The starting design was a nanobody modelled against nicotinamide-nucleotide amidohydrolase PncC from Alphaproteobacteria, where it lay across a helical patch, a loop and neighbouring strands. All structures and binding effects here were computed rather than measured, and may be mistaken.

Target sequence: MNVTDLLDEAKRLGVMIATAESCTGGMVAAALTDIPGSSAVVERSFVTYTNRAKQEMLGVKPTTLDAVGAVSEEVALEMAEGALAHAPVHLTVSITGIAGPGGSEFKPEGRVCFGLAGSGLPTTTETIEFGALGRDQVRLAARDHALKLLQTGLSRIAENQGG

Starting nanobody, numbered sequentially rather than by an antibody scheme: QLQLVETGGGLVKPGGSLRLSCVVSGFRISLYSMAWVRQAPGKELEWVSDISGRTGKAYYADSVKGRFTISTDNAKNTLYLQMSSLKPEDTAVYYCARERYTGNEDEAYWGQGTQVTVSS

Here is the predicted structure of the unmutated complex.
Amino acid sequence: MNVTDLLDEAKRLGVMIATAESCTGGMVAAALTDIPGSSAVVERSFVTYTNRAKQEMLGVKPTTLDAVGAVSEEVALEMAEGALAHAPVHLTVSITGIAGPGGSEFKPEGRVCFGLAGSGLPTTTETIEFGALGRDQVRLAARDHALKLLQTGLSRIAENQGG
Amino acid sequence: QLQLVETGGGLVKPGGSLRLSCVVSGFRISLYSMAWVRQAPGKELEWVSDISGRTGKAYYADSVKGRFTISTDNAKNTLYLQMSSLKPEDTAVYYCARERYTGNEDEAYWGQGTQVTVSS
């Protein structure tokens, strides 16, 4: 993934970005801000490591958390839309998953759910079962996939501006 | 009161099939994620499958993928596990469960379980 190209495209389109991270712990934001000049398009990141933080920072509903748990497409959707609503940005990605070691009694290690929200775009979600790769590798894989989703989001925004 | 009641277990030969049922009262399963977990003798609890009530999306452990199917009947408020091509390694007590948010703890509503024994 070429993050410089991603940020150049966001700048060309006039798109501001935010992230909503849980299991990645800020690694997506770190990858974006490693690039000099990234502040032109990266506005902020929400690192919502606890369920309380997801509720307080992003408005994730307690009833959704109770119904389907934090590692779910439903919560990933609310995280991404929450970030879009709580920051002056046009595109957001959310990441919530089980990095390990081990899973829960109800969900396996390496399940990571993602959300992608953008102004004027329908929010999309996705689940990837990365498997029991170990904590470091699951977190790296989730980071890279979130960057790829941001690239997809920029392409969709570009299509709407062209159309 | 919340109740989850598993039925359908029993003794079956290798290669056989069983259908487990979990009849739920006290909440609507269509609103929640529901899971099947199992415990073999002397072993830890093992996640088998889960299904999202909102989306209907189903997930399976690698050890059962292609052999087990999770499903719901919302009108009957019942969760199912269709098991086929059963192996001796599938011998366990099978529980249906709903995860409950309680902060940092894994709590759940559990059934009493139903015994599945796969044996020659």

The binder's framework residues Trp47 and Trp110 joined Ala97, Glu99 and Ala108 of CDR3 around the target's loop residue Phe106. CDR1 and CDR3 met the helix bearing target Asp66, while CDR2 made polar contacts with target Glu73, Glu74 and Arg111. This design was the current lead until a mutant outranked it.

The first mutant was S33L/S52R/A108L. Binder Ser33 had shared a backbone hydrogen bond with target Ala67 and touched Val68, while Ser52 hydrogen-bonded to target Glu74 and Ala108 rested against target Phe106. For binding, the combination was predicted to be very harmful. No reliable pose emerged, and the damage could not be assigned to any one edit.

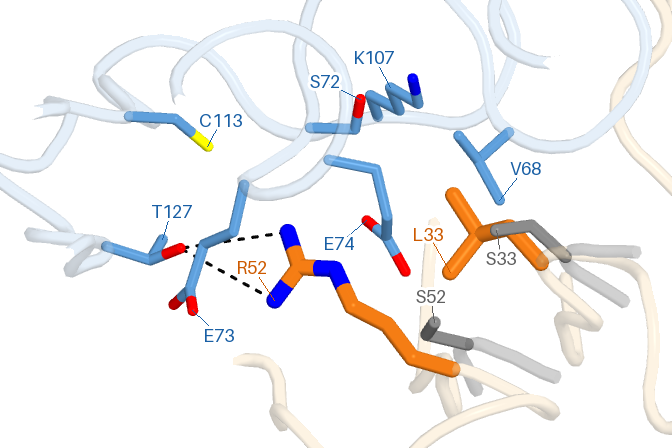
S52R and S33L near target Val68 and Glu74, with old side chains in gray, new ones in orange and target residues in blue. These views use one predicted model apiece and draw its polar contacts as dashes; the text counts only contacts that most of the models share.

S52R was then made alone, replacing the CDR2 serine that bonded to target Glu74. Binding was expected to be severely compromised, and the complex could not be modelled with confidence. Although arginine complements glutamate in charge, it was probably too long for this spot.

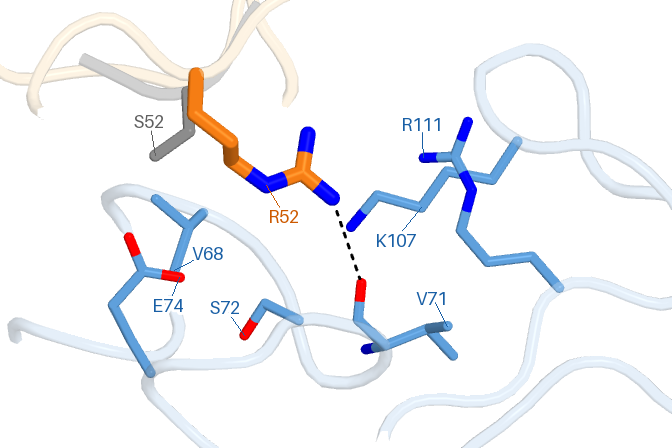
S52R beside target Val68, Glu74 and Arg111.

D50R changed the CDR2 aspartate that formed a salt bridge with target Arg111. It was computed to be a strongly affinity-reducing change. The pose was uncertain, but replacing an attractive pair with neighbouring positive charges was a plausible cause.

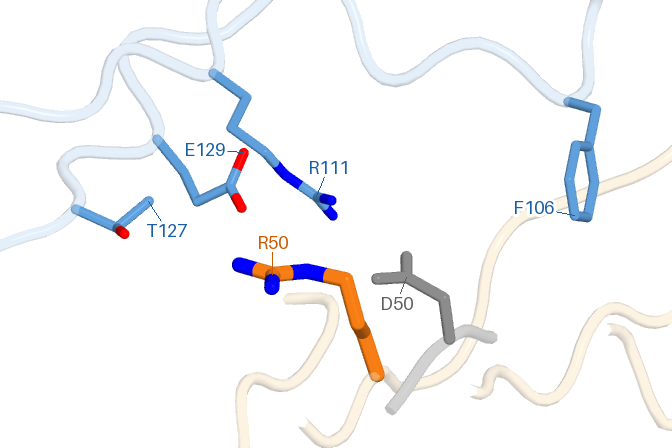
D50R with target Arg111, Thr127 and Glu129.

R98M/N104Y altered CDR3, where Arg98 had a salt bridge to target Asp66 and Asn104 had no lasting contact. With these edits, the binder was predicted to rank above the current lead, and both were carried forward. Met98 only grazed target Phe106, but Tyr104 lay against target Arg52, and binder Arg54 gained contacts with target Thr64 and Val68. An aromatic ring offers arginine a broad packing surface, which may have helped, although neither edit was tested alone.

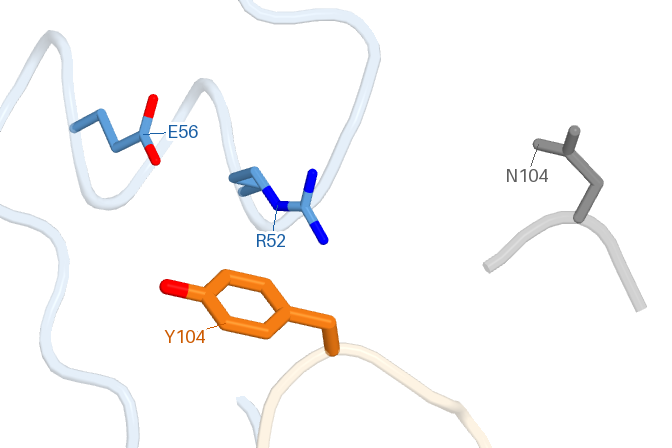
N104Y near target Arg52 and Glu56, with the two binders superposed.

S52R/M98V replaced the serine bonded to target Glu74 and the methionine that brushed target Phe106. Against the current lead, its modelled binding was judged far worse. Binder Arg52 leaned on target Val68 without bonding to Glu74, and binder Arg54 lost its hold on target Thr64 and Val68. Val98 touched the target as lightly as methionine had. Given its earlier result alone, S52R was the likelier culprit.

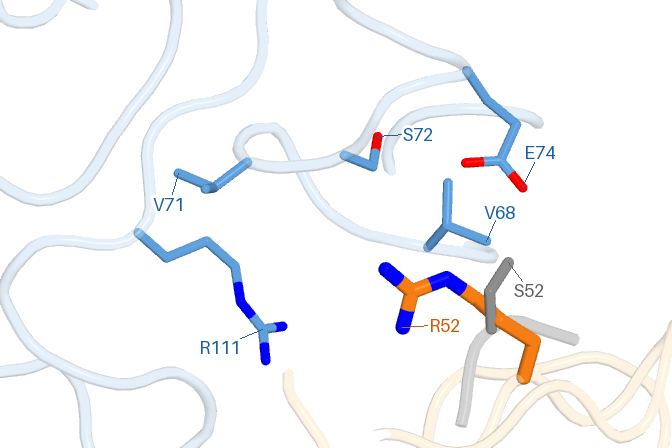
S52R among target Val68, Ser72 and Glu74.

Y32R/S33D changed CDR1, where Tyr32 covered target Asp66 and Ala67, and Ser33 bonded to the latter through its backbone. The predicted effect on binding was very harmful. No dependable pose was found, though losing the ring or bringing a carboxylate near target Asp66 could each have been costly.

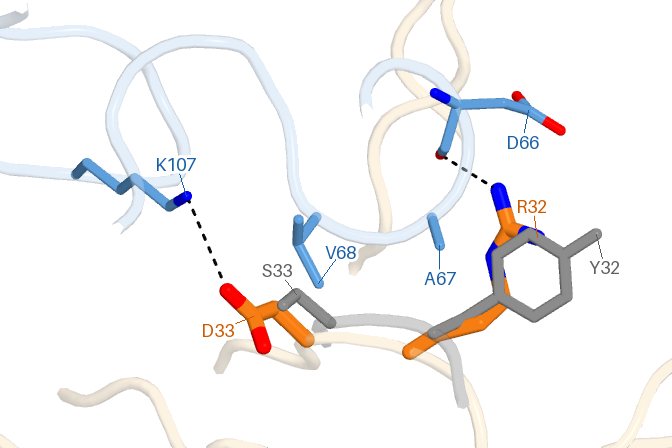
Y32R and S33D by target Asp66, Ala67 and Val68.

D50K/R54K/Y59W fell within CDR2. Asp50 had paired with target Arg111, Arg54 had contacted target Thr64 and Val68, and Tyr59 had lain against target Arg111 and Thr127. Binding was expected to be badly compromised, and the binder's placement was unresolved. As with D50R, a positive charge facing target Arg111 was suspect, but the other edits may have contributed.

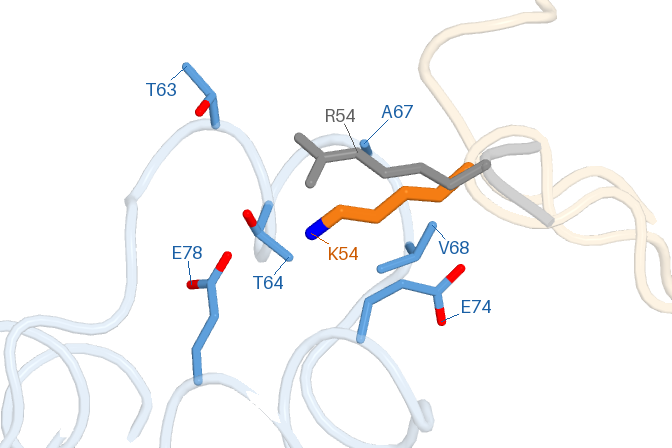
R54K near target Thr64 and Val68, with the two binders superposed.

S52T/R100I replaced the serine bonded to target Glu74 and a CDR3 arginine that, in the current lead, formed a salt bridge with target Asp66. The pair was computed to reduce affinity sharply and gave no trustworthy pose. Isoleucine cannot make that salt bridge, and threonine's branching might have misdirected its hydroxyl, but these possibilities were not separated.

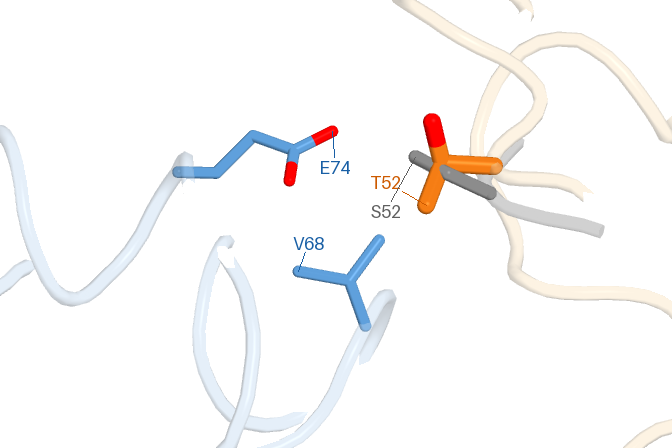
S52T next to target Val68 and Glu74.

Y59K exchanged the binder tyrosine lying against target Arg111 and Thr127 for lysine. In predicted binding, the mutant ranked far below the current lead. Its contacts could not be established, but it presumably gave up a flat packing surface while bringing a like charge toward the target's arginine.

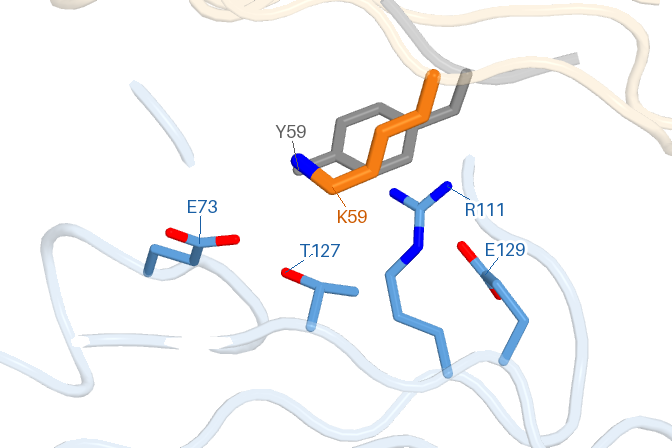
Y59K with target Glu73, Arg111 and Thr127.

S52N put asparagine in place of the serine bonded to target Glu74. Its modelled binding was judged far better, and it became the current lead. Asn52 kept the hydrogen bond. Elsewhere, binder Tyr101 gained packing against target Gln55 and Asp66, and binder Asp106 bonded to target Asn51, while binder Arg54 drew away from target Thr64 and Val68. A compact, neutral amide may have reached Glu74 from a position that let CDR3 settle more closely.

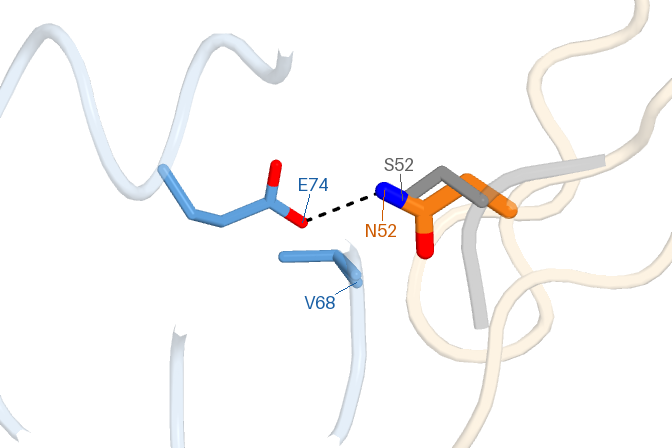
S52N next to target Val68 and Glu74.

E105G removed a side chain from the binder's CDR3 that had no persistent target contact. For binding, the edit was predicted to be inconsequential, and it was not kept. Glycine made no steady contact either, suggesting that the position contributed little.

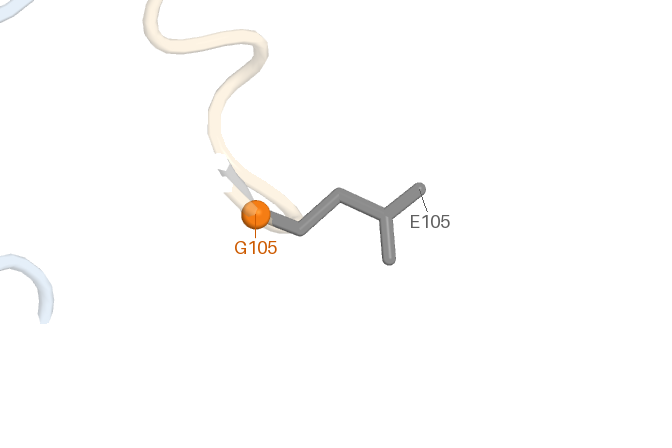
E105G, with no target residue close enough to be drawn.

R54K was made alone, at a binder arginine that by now only skimmed target Ala67 and Val68. Binding was expected to be essentially untouched, so the current lead stayed. Lysine found no stable partner, and there had probably been little to lose.

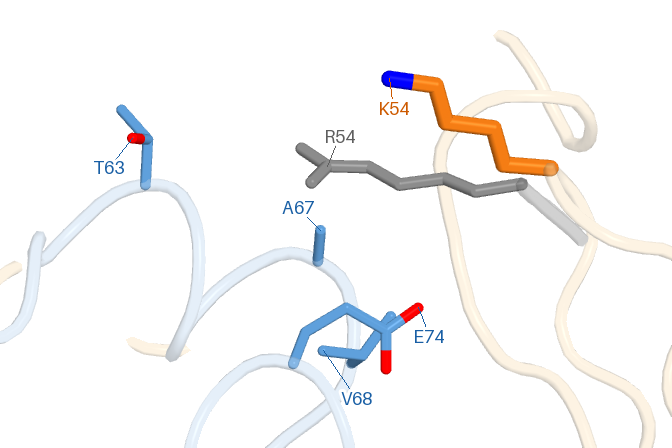
R54K with target Ala67 and Val68.

I29F/G103E/D106N spanned CDR1 and CDR3. Ile29 had no regular target contact, Gly103 lightly touched target Gln55 and Pro62, and Asp106 hydrogen-bonded to target Asn51. The combination was computed to enhance affinity, and all three edits entered the current lead. Asn106 kept the bond, while Phe29 and Glu103 made no steady contact. Binder Tyr32 gained a hydrogen bond to target Asp66, Tyr101 gained one to the backbone of target Arg52, and Arg54 settled on target Val68. Binder Trp47 left target Phe106, and Lys57 lost its salt bridge to target Glu73. The benefit may have come indirectly through loop shape, since contacts at the edited sites did not explain it.

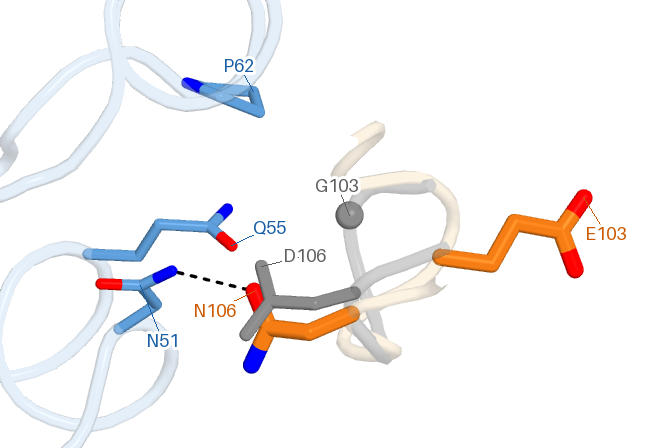
D106N and G103E near target Asn51, Gln55 and Pro62.

The next mutant was R54S/E99D/Y104F. Binder Arg54 had rested on target Val68, Glu99 on target Phe106 and the like-charged Glu105, and Tyr104 on target Arg52 and Gln55. It was predicted to rank far below the current lead. Ser54 merely brushed target Glu74, Asp99 still met target Phe106, and Phe104 packed against target Thr50 and Arg52. The CDR3 backbone gained hydrogen bonds to target Asn51, but Tyr101 lost its bond to target Arg52. The loop may have shifted unfavorably, though the contacts did not clearly account for so large a drop.

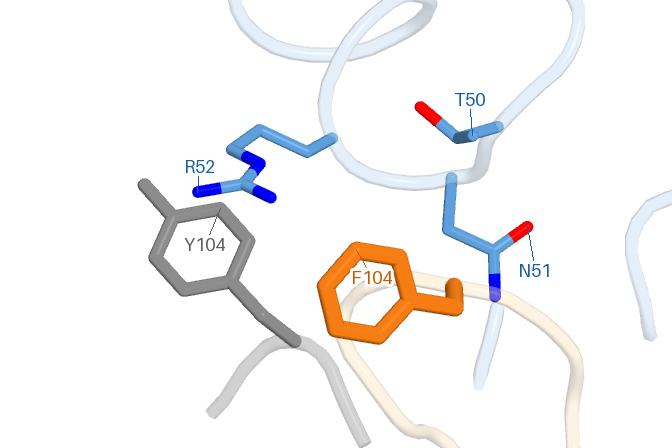
Y104F by target Thr50, Asn51 and Arg52, with the two binders superposed.

A58T/M98R/R100K changed an alanine without steady contacts, the methionine grazing target Phe106, and the arginine paired with target Asp66. Its modelled binding was judged worse, and it was set aside. Thr58 found no partner. Arg98 regained its salt bridge to target Asp66, but Lys100 scarcely reached that residue, and binder Tyr101 and Tyr104 lost contacts with target Arg52. Position 100 may have been the better place from which to engage Asp66, although no edit was isolated.

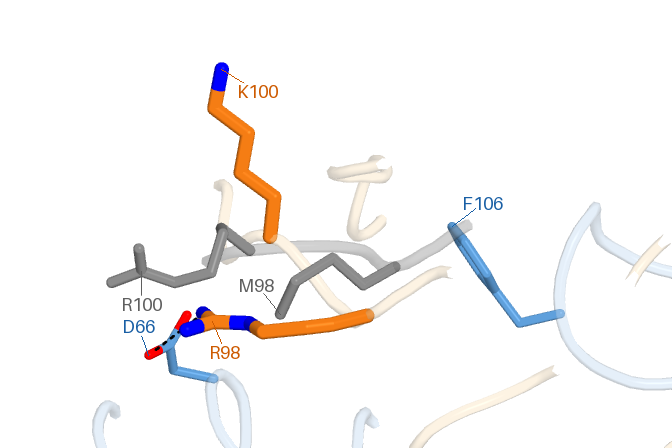
M98R and R100K near target Asp66 and Phe106.

The best design overall carried I29F/S52N/R98M/G103E/N104Y/D106N. It was predicted to bind far better than the start, with a confidently modelled interface.

Final sequence: QLQLVETGGGLVKPGGSLRLSCVVSGFRFSLYSMAWVRQAPGKELEWVSDINGRTGKAYYADSVKGRFTISTDNAKNTLYLQMSSLKPEDTAVYYCAMERYTEYENEAYWGQGTQVTVSS

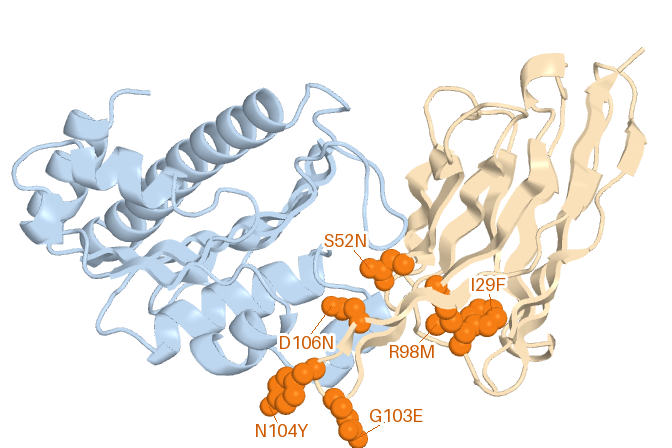
The whole final complex, with the target in pale blue, the binder in pale orange and side chains that differ from the start as orange spheres.

For this target, the predictions favored a binder that surrounded target Phe106 with small and aromatic side chains, here Ala35, Ala97, Ala108 and Trp110. At target Asp66 they favored binder Tyr32 and Tyr101, which combined packing with hydrogen bonds, and a salt bridge from Arg100. Binder Tyr104 against target Arg52 and Asn106 against target Asn51 extended that surface, though each arrived with other edits. In CDR2, the preference was for an acid at 50 and an aromatic ring at 59, both facing target Arg111, and a compact, neutral hydrogen-bond donor at 52 for target Glu74, with asparagine the best tried. Binder positions 54 and 105 tolerated the single edits made there. The predictions argued against positive side chains at binder positions 50, 52 and 59 and, less certainly, against replacing Tyr32 or Arg100.